# Redesigning a minibinder against a bacterial PAS domain S-box-containing protein

Target sequence: MKNEKGDFTNANMLRKKAEKQLKESQGRESGTPLTNDVNKLLHELQVHQIELEMQNEELHQAYETAEKALKKYTMLYDLSPLGYFSLDPDGAICEVNFTGADLLRERRFSLINSNFKLFIAEESKTAFNDFFSKIYTSNAKESCEIMLGYDDKNLCRVYVEGVVTEDEQKCLLSVVNISKFTKD

Starting binder: MTKEERKKRIKELEKIAEKLIEMGKLEKAIDILEELNEELKEAESGEELIEIIRIHLKIAKKIVEKIKELL

The predicted pose of the binder on its target:
């Protein structure tokens, strides 16, 4: 009626092994249902089940913690007054939030895989290139002030701070419009 | 709030966020980013803005790295 708990782990191989040994033991005349080896194996299986349950719970909790944090971060990502960009080592935009796309006055879809430098005013391209080179060379946090724009149109003056991820696959940028703090 | 009071608050927020991240309390650490976003809106100088952005980026990077560790 009760002992159906052995299916928690879905460890059908271990269950089948224990059942096989019990079956062999029951085939003996002595009426001894279990040997010391079978009893030891069953105990070890129970210990392993508890260990697996504990590990599964820890993994589930860690996954839930990460998933909830990611959802919350994603909500703040698009609502932030900061423009967020993720660039590959060549400067192509991998990800951009709503504020970042709005700073460049482009749709998010149109920005993916475009080079971020295309949206920098000509007079600021050298400053950005120095910044981008330094951030990968020094592995330090770097910053710059640049004018965003393309062709002959200026958009806004921004402060940029960037870091490279530990695997050096992406450069993360925080970009904020500072035009209200500079003379127009 | 005075400029010095805001600087102290932002430094306090940074310390709290770093501790929360070490403890794995990521949702609360992200709440600190939200508080920093509010400080950004009320920044009164470019110097304040730059300081808040630097701290925000630092914390965001650590949060992302911690999420990757848990996955």

All structures and binding outcomes here come from computation, not from measurement.

## Step 1: G46R

G46R scores far above the starting design, for which the prediction finds no reliable pose. Arg46, in the binder's third helix, forms a salt bridge with target Glu145 and rests against Phe181. Glycine offers neither a charge nor a packing surface and is a poor helix former, so the swap may both anchor the binder and steady the helix. This variant becomes the parent sequence.

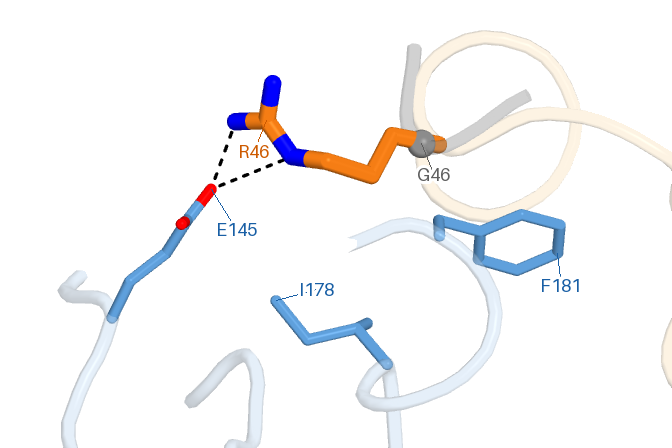
G46R beside target Glu145, Ile178 and Phe181, with the old side chain in gray, the new one in orange and target residues in blue. Dashes in these pictures mark polar contacts in a single prediction; the discussion ignores those that don't recur across predictions.

## Step 2: L70Q+L71Y

This pair is expected to hurt badly, and is dropped. At the binder's C-terminus, Leu70 lies against target Ala66, while Leu71 covers Tyr63 and Ala66. With glutamine and tyrosine there, the complex can no longer be modelled with confidence. That stretch of target helix probably prefers aliphatic partners, though either swap could be responsible.

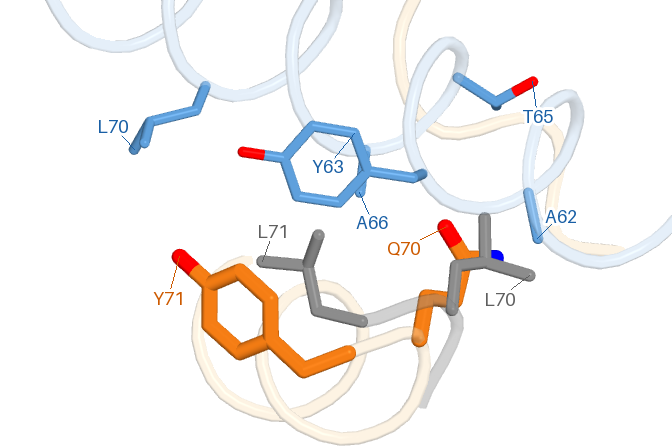
L70Q+L71Y with target Ala62, Tyr63, Thr65, Ala66 and Leu70.

## Step 3: L57Y

L57Y leaves the prediction essentially unchanged. Leu57, in helix 3, packs against Ser174 on the target's sheet. Tyrosine meets Lys141 instead, and binder Leu70 picks up target Thr65. The exchange appears to be an even one, so leucine stays.

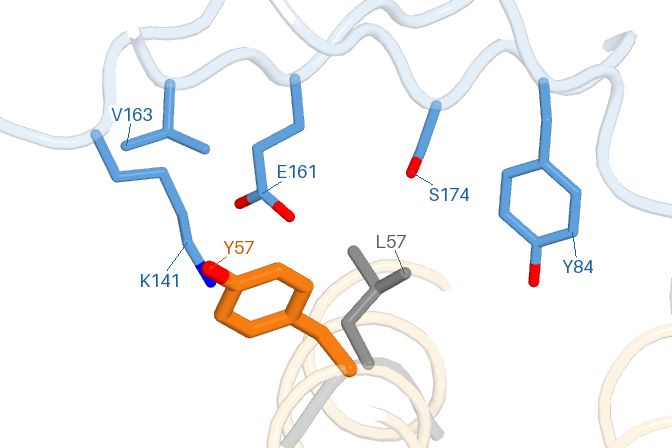
L57Y with target Tyr84, Lys141, Glu161, Val163 and Ser174.

## Step 4: K41R+L57T

Together, K41R and L57T come out ahead in the prediction. Lys41, in helix 2, packs against target Pro81. Arginine keeps that contact, hydrogen-bonds to the backbone of target Leu79 and adds a backbone hydrogen bond with Lys180. Thr57 gives up leucine's contact with target Ser174 and only grazes Lys141.

A guanidinium group is a good donor for exposed carbonyls, which makes Arg41 a plausible source of the gain, but neither swap is tested alone. Both join the parent sequence.

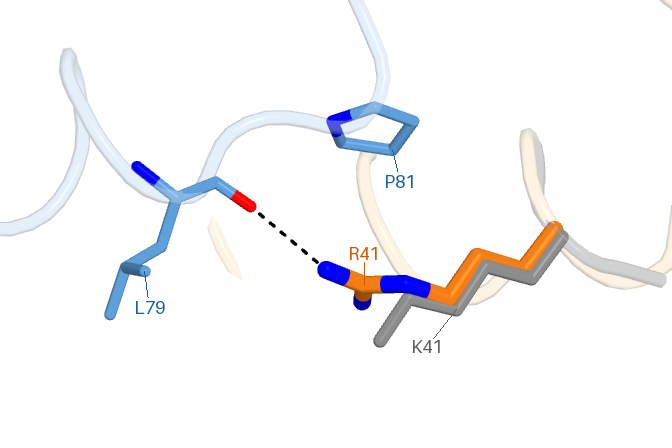
K41R with target Leu79 and Pro81.

## Step 5: E27Y+D31F

The double swap is computed to be strongly unfavorable, and the parent sequence stands. In helix 2, Glu27 lies against target Lys68 and Lys72, with a backbone hydrogen bond to the latter, and Asp31 makes a salt bridge with Lys72. Tyr27 retains only the packing on Lys72, which Phe31 hardly reaches.

Farther along, binder Ala60 loses target Tyr73. New hydrogen bonds from binder His56 and Thr57 to target Tyr84 and Ser174, respectively, do not make up the difference. Removing both carboxylates from beside these lysines is the likely cost.

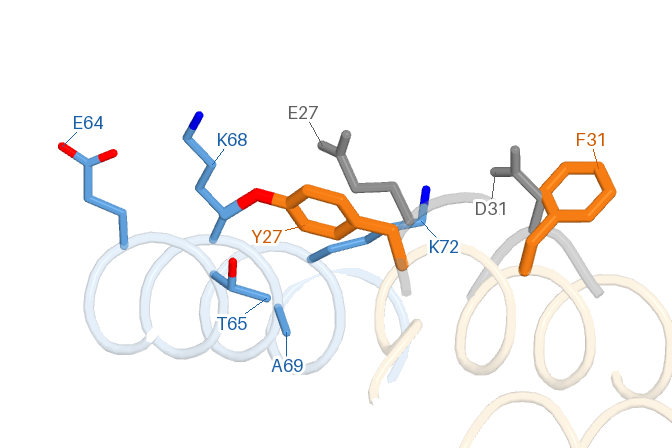
E27Y+D31F with target Glu64, Thr65, Lys68, Ala69 and Lys72.

## Step 6: E27R+I67K

E27R+I67K falls far behind in the prediction and yields no trustworthy pose, so it is discarded. Arginine reverses the charge facing target Lys68 and Lys72. Lysine replaces Ile67 of helix 3, which packs against the nonpolar target residues Ala69 and Leu70. Charge repulsion and a partly buried amine are both reasonable suspects, and this step cannot separate them.

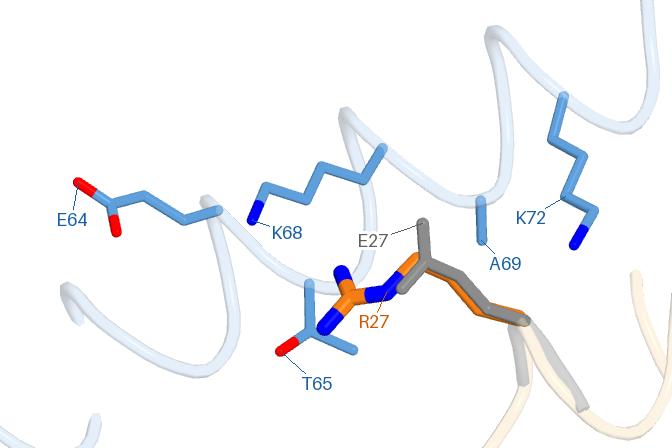
E27R, overlaid on the parent sequence's pose, with target Glu64, Thr65, Lys68, Ala69 and Lys72.

## Step 7: L26F

By the score, L26F is inferior to the parent sequence. Leucine and phenylalanine at this helix 2 position both pack against target Ala69, and binder Glu27 now touches that alanine too. The contacts do not explain the loss, although a rigid ring may fit the space less comfortably. Leu26 is retained.

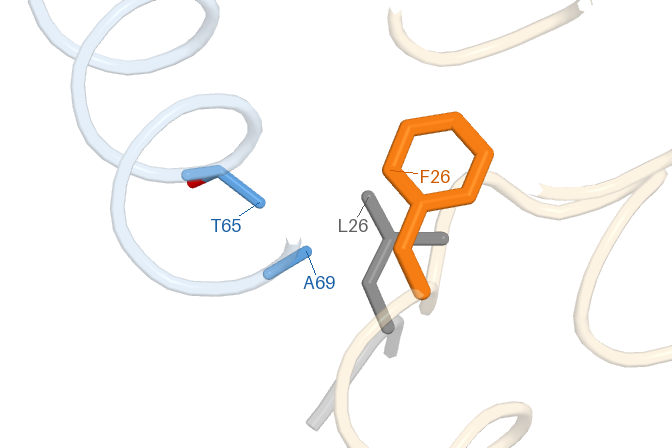
L26F with target Thr65 and Ala69.

## Step 8: L40V

L40V scores about level with the parent sequence. Leu40, in helix 2, sits against Pro81 and Leu82 in a target loop, and valine reaches both. A somewhat smaller aliphatic side chain seems sufficient, but it brings no advantage and is not adopted.

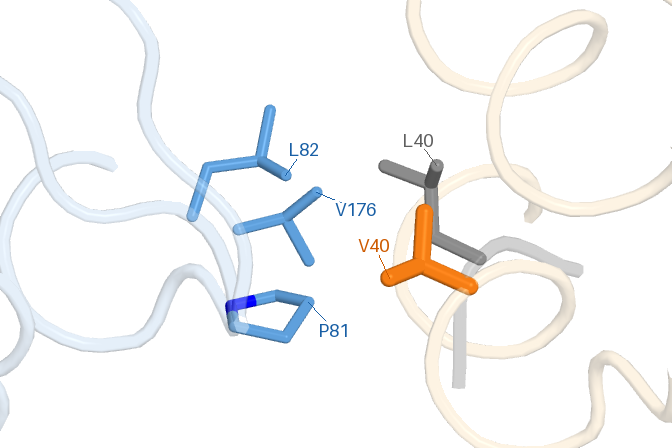
L40V with target Pro81, Leu82 and Val176.

## Step 9: E27W

On its own, E27W is expected to hurt. Tryptophan preserves the packing against target Lys68 and Lys72, as well as the backbone hydrogen bond, so no lost contact accounts for the result. What it lacks is the negative charge. Every variant lacking Glu27 scores lower, which suggests that an acid near these lysines is useful even without a direct salt bridge. Glutamate remains.

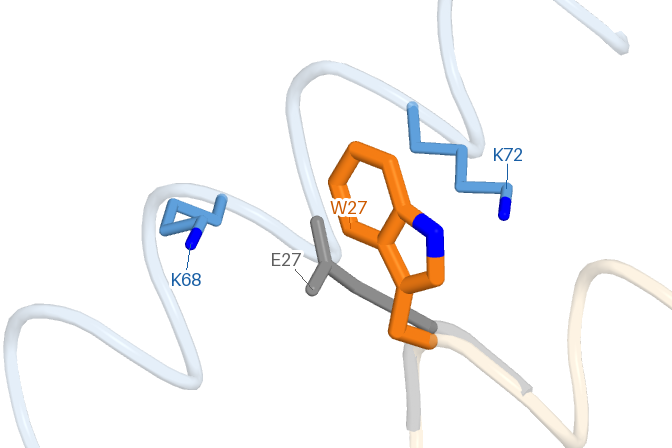
E27W with target Lys68 and Lys72.

## Step 10: K66A

The prediction is indifferent to K66A. Neither lysine nor alanine at this helix 3 position holds a persistent contact with the target, and the added touch between binder Leu70 and target Thr65 makes no evident difference. The parent sequence keeps Lys66.

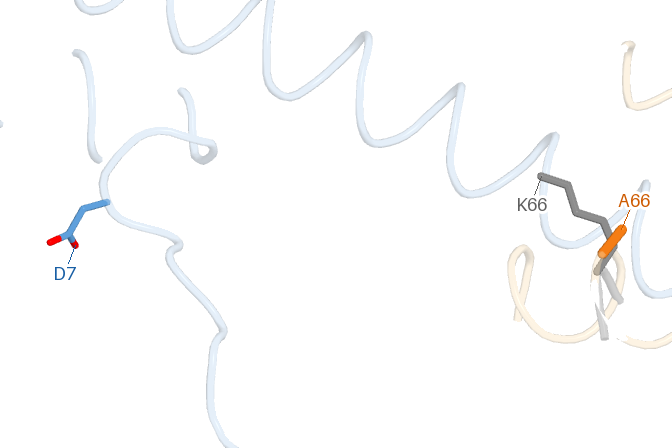
K66A with target Asp7.

## Step 11: L40Y

L40Y scores far below the parent sequence and is set aside. Tyrosine still meets target Pro81, but trades Leu82 for Val176, and the neighboring binder residue Arg41 loses its packing on Pro81. Since valine is tolerated here, the likely trouble is a large ring with a polar tip that disturbs the fit around the target loop.

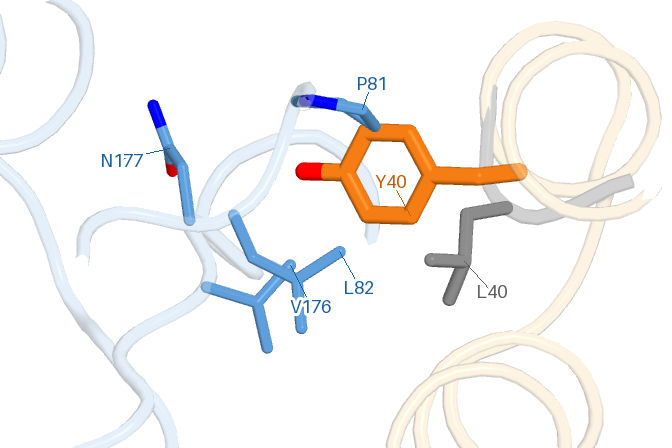
L40Y with target Pro81, Leu82, Val176 and Asn177.

## Step 12: E44T

E44T is computed to be neutral. Position 44 lies in the loop between binder helices 2 and 3, where glutamate and threonine alike merely brush target Phe181. So marginal a contact probably gives the side chain little influence, and Glu44 stays.

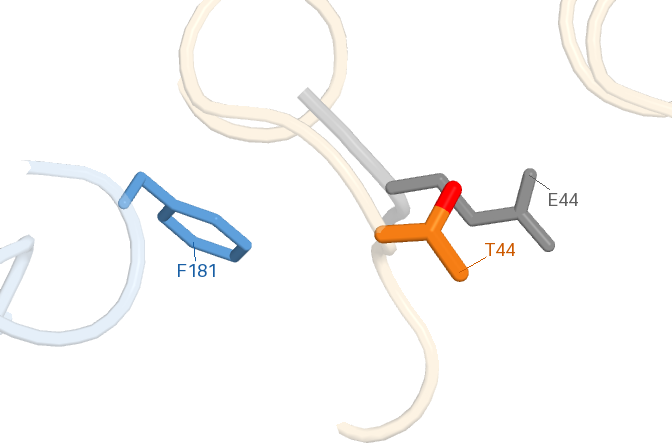
E44T with target Phe181.

## Step 13: I53M

I53M is superior by the score and enters the parent sequence. Ile53, in helix 3, packs against target Leu82, Tyr159 and Val176. Methionine keeps all of these and extends to Glu161 and Ser174, while binder Arg54 gains a hydrogen bond to target Tyr159. A longer, unbranched side chain can presumably follow the surface of the sheet more closely than β-branched isoleucine, and may let its neighbor settle better too.

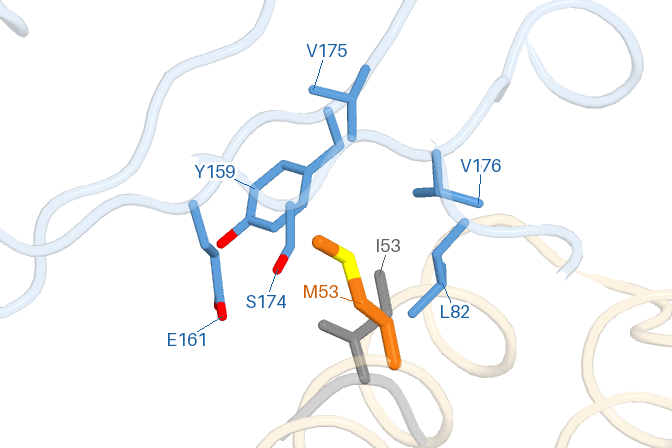
I53M with target Leu82, Tyr159, Glu161, Ser174, Val175 and Val176.

## Step 14: E34R

Swapping Glu34 for arginine makes no appreciable difference to the score. Both side chains pack from helix 2 against target Leu76, although arginine also brings a positive charge close to Lys72. The retained packing may matter more than charge at this position. The swap is not carried forward.

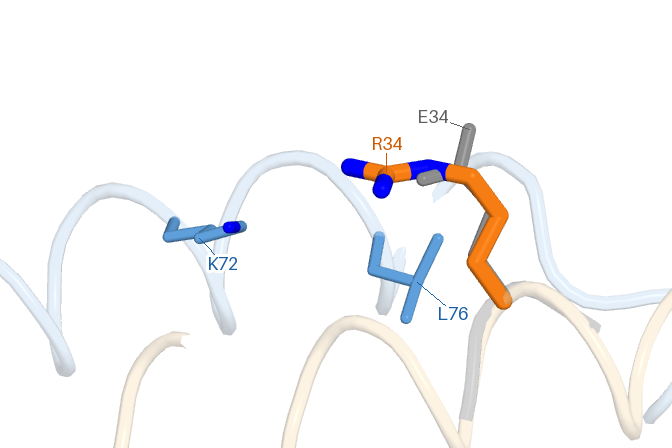
E34R with target Lys72 and Leu76.

## Step 15: R46K

R46K roughly ties with the parent sequence in the prediction. Lysine reproduces arginine's salt bridge to target Glu145 and its contact with Phe181, and also packs against Glu145 and Ile178. A positive charge on a long aliphatic stem seems to be what counts, whichever residue supplies it. Arg46 is kept.

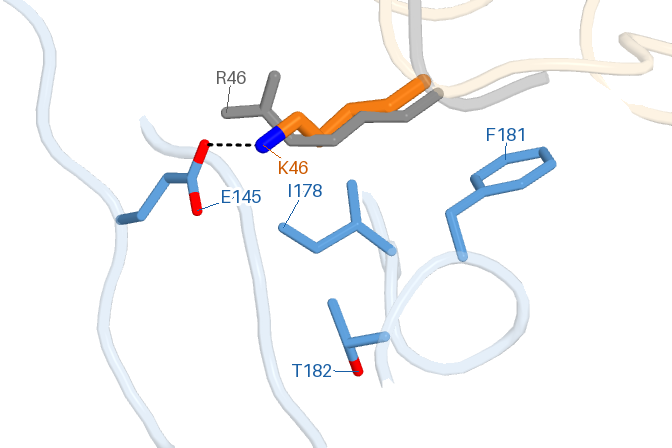
R46K with target Glu145, Ile178, Phe181 and Thr182.

## Step 16: L40A+E44W

L40A+E44W comes out behind in the prediction and is not retained. Ala40 loses target Leu82 and is scarcely in contact with Pro81. Trp44, for all its size, only skims target Phe181, as glutamate does. Binder Asn37 gains a hydrogen bond to target Ser80 without rescuing the design. Too little side chain at position 40 would fit the earlier results, but a cost from tryptophan cannot be excluded.

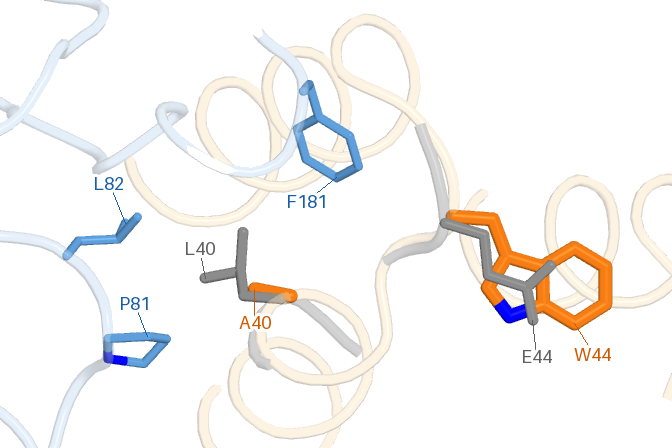
L40A+E44W with target Pro81, Leu82 and Phe181.

## The resulting design: K41R+G46R+I53M+L57T

The best design is the one reached in step 13. It scores far above the start, and its interface is predicted with confidence.

Final binder: MTKEERKKRIKELEKIAEKLIEMGKLEKAIDILEELNEELREAESREELIEIMRIHTKIAKKIVEKIKELL

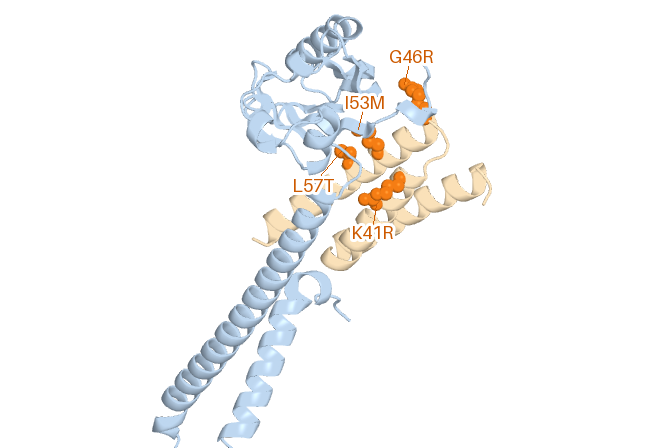
The whole final complex, with the target in pale blue, the binder in pale orange and side chains that differ from the start as orange spheres.

## What this target wants from a binder

The predictions favor a binder whose second and third helices cover a target helix, the loop after it and the adjacent sheet. On the sheet side, they favor arginine or lysine at binder position 46, pairing with target Glu145 and lying against Phe181. Methionine is preferred to isoleucine at 53, where it spreads over target Leu82, Tyr159 and Val176. Around it, binder Leu49 and Ile50 add nonpolar packing, and Arg54 engages target Tyr159 and Glu161, though these positions are never varied.

At the target's Pro81 and Leu82, the predictions favor a medium-sized aliphatic residue, leucine or valine, at binder position 40. Arg41 reaches the backbone of target Leu79, but its computed benefit is shared with Thr57.

Along the target helix, the favored pattern is acidic Glu27 and Asp31 near target Lys68 and Lys72, with aliphatic binder residues Leu26, Ile30, Leu33, Val64, Ile67, Leu70 and Leu71 covering the face from target Tyr63 to Leu76. Of these, only positions 26 and 27 are tested singly.

The predictions argue against aromatic rings at binder positions 26, 27 and 40 and, on the evidence of paired swaps alone, against removing Asp31, shrinking position 40 to alanine or making the C-terminal contacts more polar. Positions 34, 44, 57 and 66 tolerate the single swaps tried, with no computed gain.